# Tuning a minibinder against a Fibrobacter Cro/C1-type HTH protein

The target was a Cro/C1-type HTH DNA-binding domain-containing protein from Fibrobacter: MSQILSDTQNIILCSTDSASESIQKFIVARGYGEKVKALSLSTGIPESTFSKIKYNKDYKFEHRTLIALLIDLNVDFSTSMSILQKAGLSLGNSKEHIVYKVLLEKHDSVDIPTANMLLKENHLKELAGHTRDKPNKKRQNISR

The starting design was a 71-residue minibinder: MTFKEERERIYLRLARRMSPQFGELARREIERFEASNPTEEKQEKFNRDLEEYEEINDELMKKLGIPPGRN

Folding the sequences together gives this model.
């Protein structure tokens, strides 16, 4: 097993783990295992997506979805890069990917609202595709 | 100044401001890029992308209230 621990919570990632398996291990380790609704609210990712992550080891992430999870689960930079590579979503040098790298390097200081502010100011799509972190009352008051 | 010399100067500025993990990643990326024997056009773009990284990082640090003591 190549990746043993990524932080002090004894998260054991194996080189054979898929991106979804790796994310699920972090979800459990951060205490969300039975309460993905809280994670869904904080990331804006639908609860149905978390079921797919849990039960489909070949789940195909979008960049925005995976970045949002890495930030909200507070995954360290090296582990984040590894999980992105496993998902086939390695980051290049486009402006959007540069912003993602900057956000992930500052993972322990960044939350989703701050990430979305940086993305929006750089004229990029906010994280989690279907939900935007903004003062739009319509979106804040309507469950997705 | 050559594109390689410019790239080295930008990297040194970034490495002072960023985590060691980033420094290792960036160094490896630069090595792979140089090994590809890039055209001058590709070298110019690579250097501009590095500068953009520096700019975006500074923007985020400002939002987070992180003092410039890391640079």
């Amino acid at each position: 097993m190549s990746q043993i621990l990524s932080d002090t919570q004894n998260i054991i990632l194996c080189s054979t783990d898929s991106a979804s398996e790796s994310i699920q291990k972090f979800i459990v380790a951060r205490g969300y295992g039975e309460k993905v609704k809280a994670l869904s609210l904080s990331t804006g990712i639908p609860e149905s997506t978390f079921s797919k992550i849990k039960y489909n080891k070949d789940y195909k992430f979008e960049h925005r979805t995976l970045i949002a999870l890495l930030i909200d689960l507070n995954v360290d930079f090296s582990t984040s890069m590894s999980i992105l590579q496993k998902a086939g979503l390695s980051l290049g040098n486009s402006k959007e990917h540069i912003v993602y790298k900057v956000l992930l390097e500052k993972h322990d200081s960044v939350d989703i609202p701050t990430a979305n502010m940086l993305l929006k100011e750089n004229h990029l799509k906010e994280l989690a595709g279907h939900t935007r972190d903004k003062p739009n009352k319509k979106r804040q008051n309507i469950s997705r | 100044m050559t594109f390689k010399e410019e790239r080295e100067r930008i990297y040194l500025r970034l490495a002072r401001r960023m985590s060691p993990q980033f420094g290792e990643l960036a160094r490896r990326e630069i090595e792979r890029f140089e090994a590809s024997n890039p055209t001058e056009e590709k070298q110019e773009k690579f250097n501009r992308d590095l500068e953009e990284y520096e700019e975006i990082n500074d923007e985020l640090m400002k939002k987070l209230g992180i003092p410039p003591g890391r640079n």

The site was mostly helical. Binder helix 3 lay along a hydrophobic patch formed by target I98, V99, V102, L103 and L118, bordered by K95, K101, K106, E121 and N122. Binder helix 2 and the loop before it met target F77 and E105.

All structures and binding effects described here are computational estimates, which only experiments could confirm. Each mutant was compared with the template, meaning the best design up to that point. Residues cited with numbers up to 71 belong to the binder, and higher ones to the target.

## Mutant 1: S19R + L60W

S19R + L60W was predicted to destabilize the complex greatly. Binder S19 had hydrogen-bonded to target E105, while L60 had nestled among V102, L103, K106, V110 and L118. The mutant could not be placed reliably on the target. Either larger side chain may have been hard to accommodate.

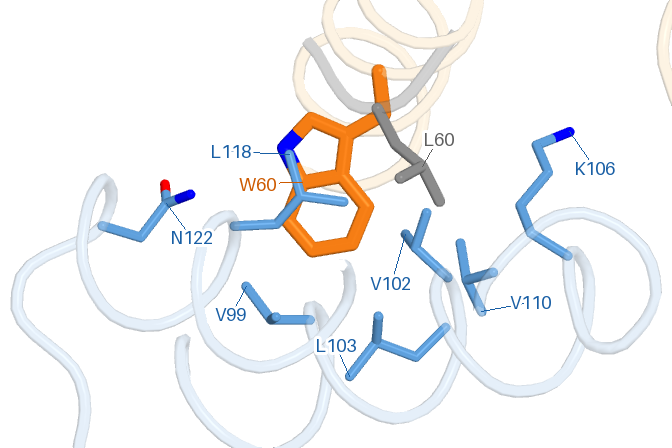
L60W among target V102, L103, K106, V110 and L118, with the old side chain gray, the new one orange and target residues blue. Each close-up shows one of several predicted models, with close polar atoms joined by dashes; the text follows the consensus of the predictions, so the two can differ.

## Mutant 2: E59L

E59L left predicted stability about the same and was not kept. The glutamate had hydrogen-bonded to target N122 but sat near the like-charged E121. Leucine rested against L118 and E121, so relief from repulsion may have offset the lost bond.

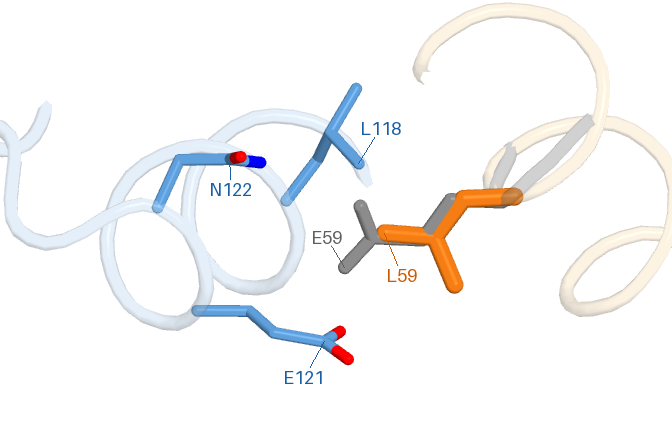
E59L beside target L118, E121 and N122.

## Mutant 3: I56E

A large destabilization was predicted for I56E. The isoleucine had covered target I98, V99 and V102, and no dependable binding arrangement emerged with glutamate. Burying a charge on this nonpolar surface would probably cost it hydration without offering a partner in return.

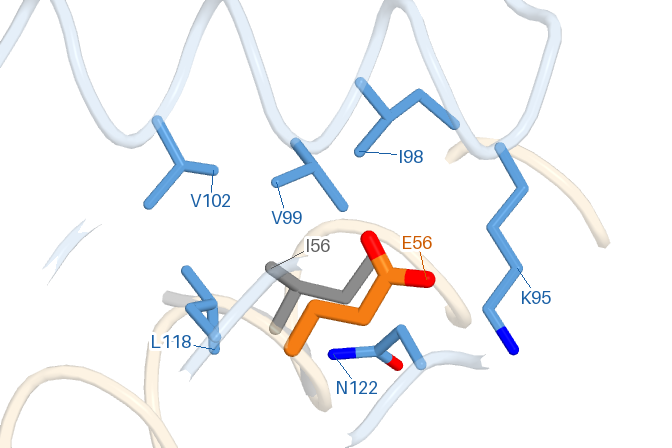
I56E, laid onto the template's pose, near target I98, V99 and V102.

## Mutant 4: E52L

E52L was predicted to stabilize the complex, and this mutant became the template. The helix 3 glutamate had formed a salt bridge with target K95. Leucine still touched K95 and also reached I98, suggesting that nonpolar contact was worth more here than the charge pair. Farther away, binder Q21 gained hydrogen bonds to target D76 and the backbone of F77.

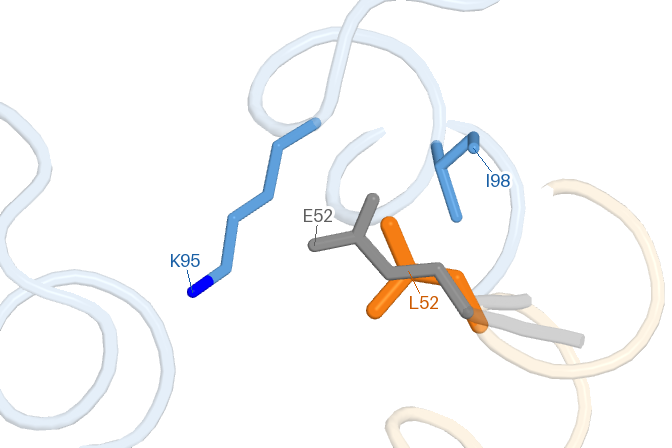
E52L beside target K95 and I98.

## Mutant 5: I56L

I56L was predicted to destabilize the complex. In the template, isoleucine touched target V99 and V102, whereas leucine touched I98 and V99. Binder D49 also reached I98, but Q21 lost its new hydrogen bonds. The two side chains are similarly hydrophobic, so their different branching probably mattered.

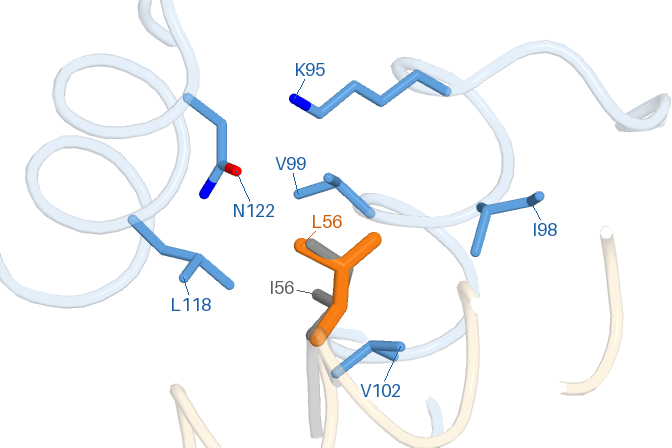
I56L near target I98, V99 and V102.

## Mutant 6: N57Y

The prediction for N57Y was a less stable complex. Asparagine had lain against target V102 and hydrogen-bonded to K106, while tyrosine touched both without that bond. Binder M18 also lost contact with target E105, and Q21 lost its bond to the F77 backbone. A compact polar group may suit this edge of the patch better than a ring.

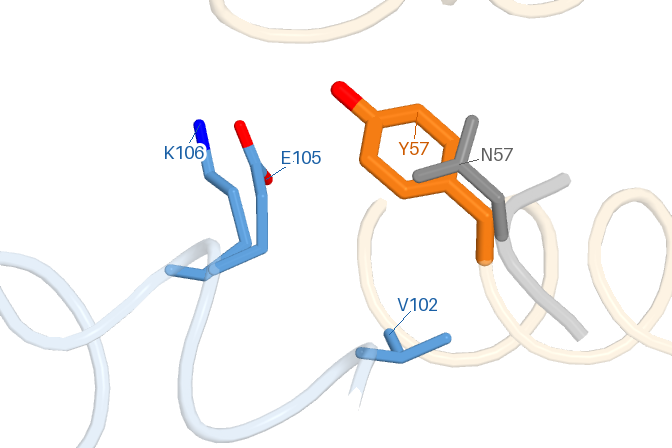
N57Y beside target V102, E105 and K106.

## Mutant 7: D49Q + E59R

Together, D49Q + E59R were predicted to destabilize the complex. Binder Q49 kept the contact with target N93 and added a hydrogen bond to its backbone, while R59 preserved the bond to N122. These contacts do not explain the decline. Elsewhere, binder Y53 traded contact with V102 for a hydrogen bond to K101, and Q21 lost its bond to D76.

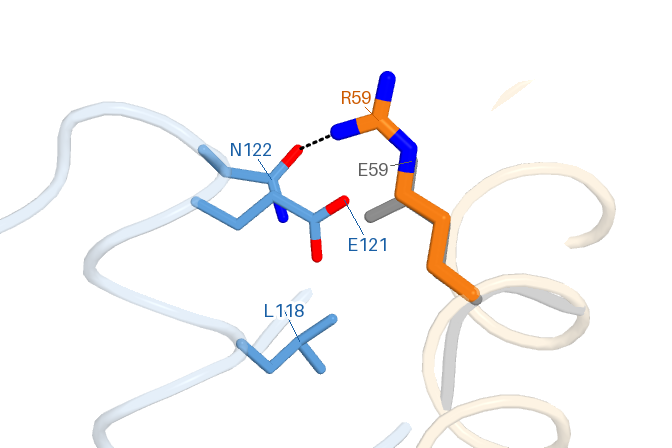
E59R beside target L118, E121 and N122.

## Mutant 8: R17K + Y53I

R17K + Y53I was predicted to stabilize the complex, and both mutations joined E52L in the template. Position 17, in helix 1, only grazed target K106 before and after. Binder Y53 had spanned target I98, K101 and V102, but isoleucine touched I98 alone, and Q21 lost its hydrogen bond to D76. The contacts offer no clear reason for the gain, and neither mutation can be credited separately.

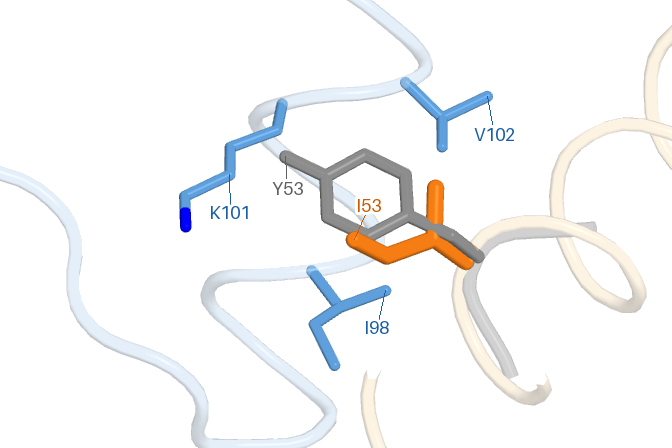
Y53I near target I98, K101 and V102.

## Mutant 9: K63R

K63R was predicted to destabilize the complex severely. The lysine, late in helix 3, had leaned on target L118 and formed a salt bridge with E121. The mutant sat differently on the target, with arginine against I98 and V102 and paired with E105. Conserving the charge was not enough to conserve the modelled binding mode.

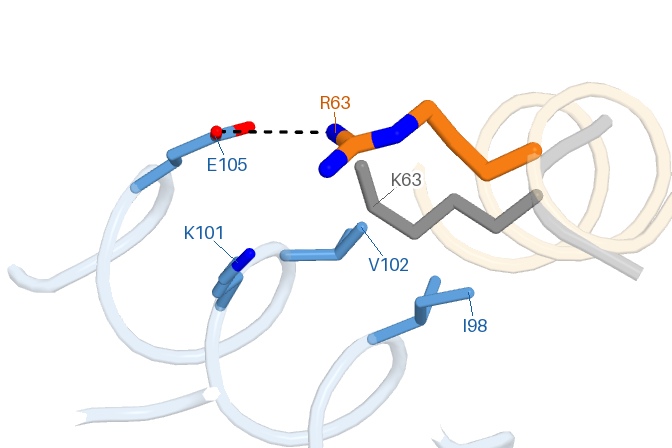
K63R, with the old binder laid onto the new pose, near target I98, K101, V102 and E105.

## Mutant 10: L25Y

A more stable complex was predicted for L25Y, which was carried into the template. On helix 2, leucine had touched only target F77. Tyrosine kept that contact, extended to M81 and K101, and hydrogen-bonded to K101. Its ring and hydroxyl plausibly suited a spot where nonpolar surface meets a lysine. Binder Q21 also regained its bond to D76 and settled against D76 and S78.

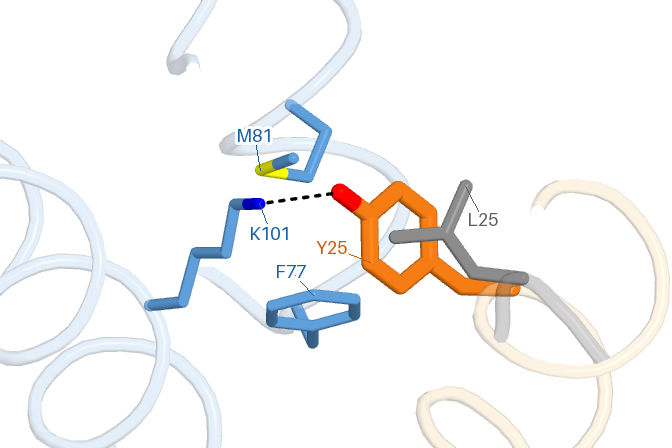
L25Y beside target F77, M81 and K101.

## Mutant 11: L60A

L60A made little difference to predicted stability, and the template stayed. Alanine kept only target K106 from leucine's broad set of neighbors, giving up V102, L103, V110 and L118. Binder M61 lost contact with K106, but L64 picked up K106 and V110, perhaps compensating for the smaller side chain.

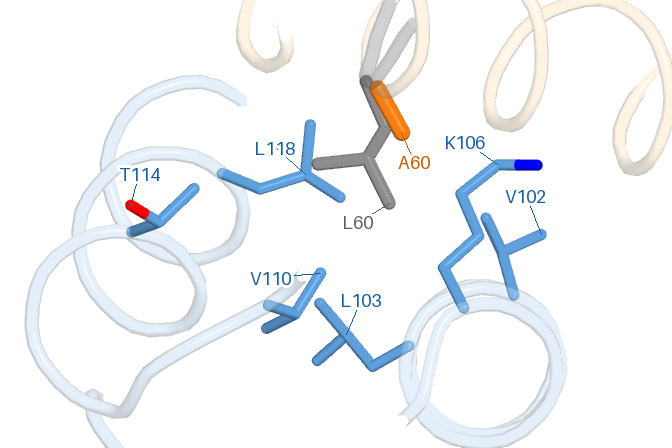
L60A among target V102, L103, K106, V110 and L118.

## Mutant 12: M18Y + Y25E

M18Y + Y25E was predicted to destabilize the complex strongly. In the binder loop, Y18 kept the contact with target E105 and added K106. E25 retained F77 but lost M81 and K101, including the hydrogen bond, and binder Q21 let go of D76. Removing tyrosine's contacts at position 25 is a plausible cause, although M18Y may have contributed.

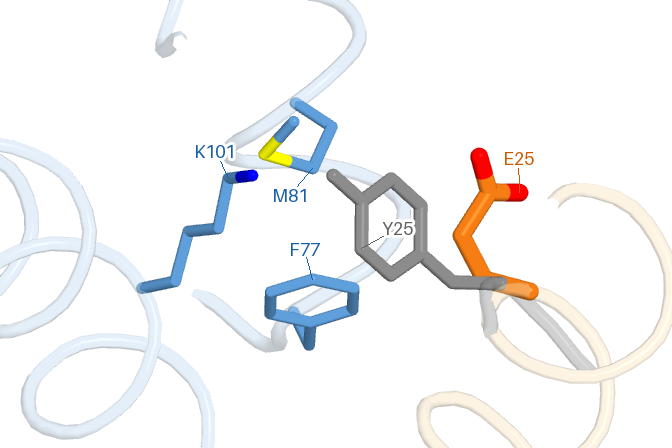
Y25E beside target F77, M81 and K101.

## Mutant 13: F22L + E59D

F22L + E59D gave a far less stable predicted complex. Binder F22 had bridged target F77 and E105, whereas leucine reached only E105. The shorter D59 lost L118 and the hydrogen bond to N122 while staying near the negative E121. The missing aromatic contact, the uncompensated repulsion or both could have been responsible.

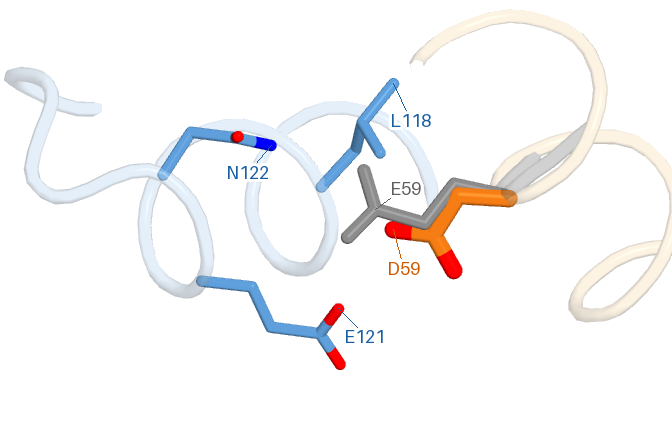
E59D beside target L118, E121 and N122.

## Mutant 14: I56S + K63Y

For I56S + K63Y, the predicted destabilization was large. Serine only skimmed the surface where isoleucine had pressed on target V99 and V102. Y63 touched L118 and E121 but lacked lysine's salt bridge and its contact with M117. Both positions had been sensitive to single mutations, so either could have driven the result.

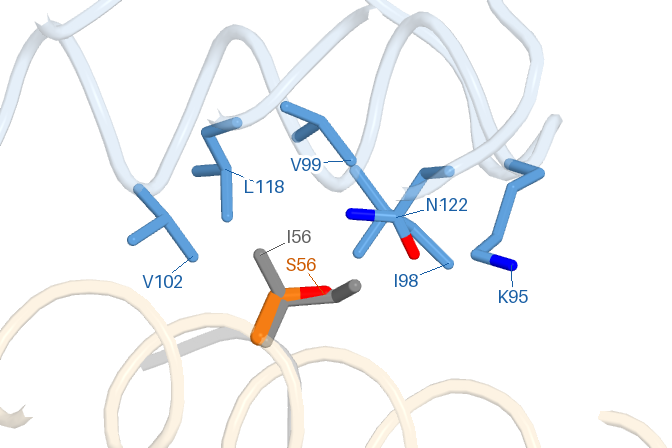
I56S near target I98, V99, V102 and L118.

## Mutant 15: N57E + L60Q

N57E + L60Q was predicted to destabilize the complex. E57 formed a salt bridge with target K106 but approached the like-charged E105. Q60 kept only L118 of leucine's partners and hydrogen-bonded to N122. The binder shifted, bringing M61 onto V102 and L118 while I53 left I98 and L64 left S109. The new interactions apparently did not repay the losses.

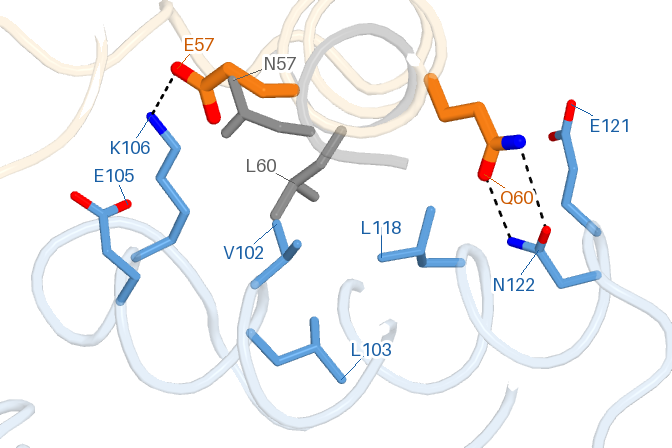
N57E + L60Q near target V102, E105, K106, L118 and N122.

## Mutant 16: E59G

Predicted stability was essentially unchanged by E59G, which was not adopted. Glycine made no lasting target contact, and binder L60 lost V102, L103 and V110, while I56 gained L118. As with E59L, removing the repulsion from E121 may have balanced the lost bond to N122.

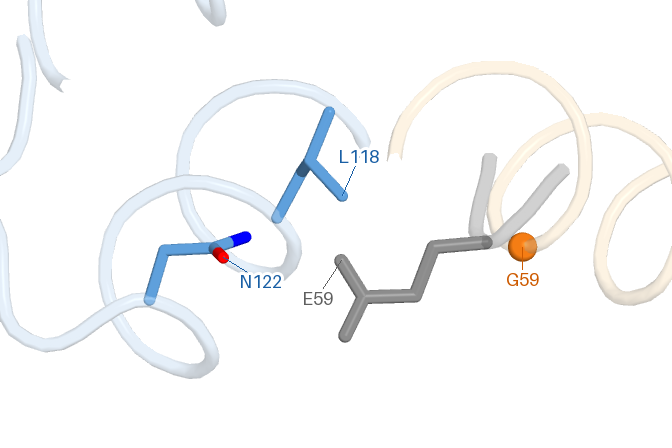
E59G beside target L118 and N122.

## Mutant 17: I53Y + E59S

I53Y + E59S was predicted to be about neutral, leaving the template in place. The restored tyrosine touched target I98 and hydrogen-bonded to K101. Serine gave up L118 and N122 but replaced the repulsion from E121 with a hydrogen bond. The two effects may have been small or may have cancelled, so isoleucine's advantage at position 53 remained uncertain.

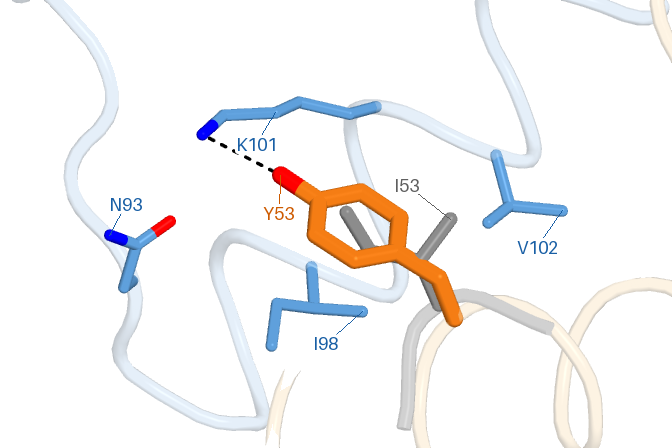
I53Y near target N93, I98, K101 and V102.

## Mutant 18: L52F

L52F was predicted neither to stabilize nor to destabilize the complex appreciably, so leucine stayed. Phenylalanine touched the same target residues, K95 and I98, while binder D49, N57 and L60 lost contact with N93, V102 and V110, respectively. Either hydrophobic side chain seemed adequate here.

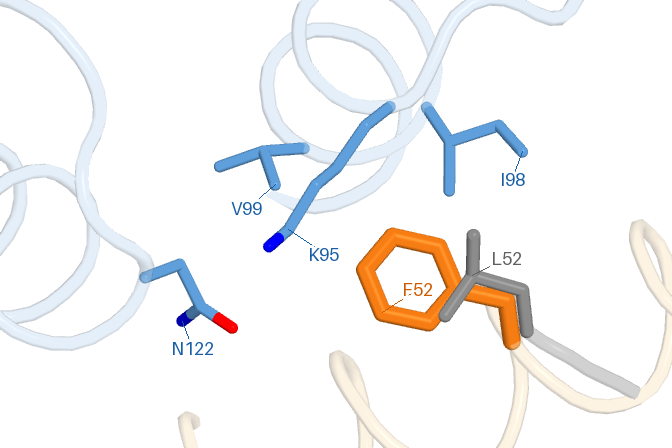
L52F near target K95, I98 and V99.

## The final design and what the target favors

Mutant 10, carrying R17K + L25Y + E52L + Y53I, was the best overall and was predicted to form a far more stable complex than the start, with a confidently modelled interface.

Its sequence was: MTFKEERERIYLRLARKMSPQFGEYARREIERFEASNPTEEKQEKFNRDLELIEEINDELMKKLGIPPGRN

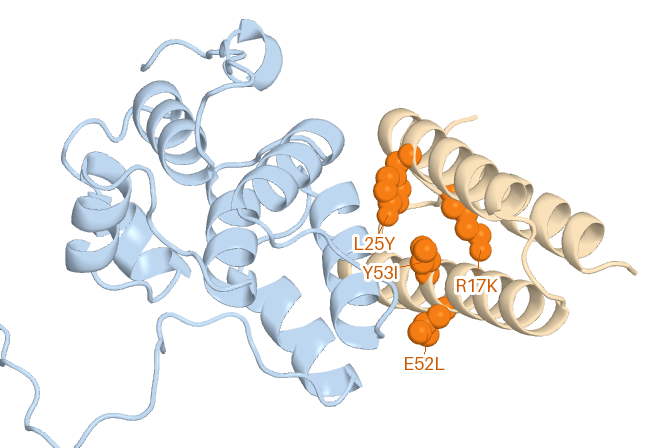
The final complex, with the target pale blue, the binder pale orange and the side chains that differ from the start as orange spheres.

The predictions favor a binder that lays nonpolar side chains from helix 3 over target I98, V99 and V102. Position 56 did best with isoleucine, and position 52 with leucine or phenylalanine. On helix 2, they favor a tyrosine at 25 that reaches target F77, M81 and K101. Binder S19, Q21 and F22 added contacts around target F77 and E105, though none was mutated alone.

At the border of the patch, the predictions support keeping asparagine at 57 for target K106 and lysine at 63 for E121. Position 59 accepted leucine or glycine, and position 60 accepted alanine despite leucine's many contacts. The changes to avoid are a charge or altered branching at 56, a bulky ring at 57 and arginine at 63. Evidence against glutamate at 25, leucine at 22, and tryptophan or glutamine at 60 is weaker, because it came only from paired mutations.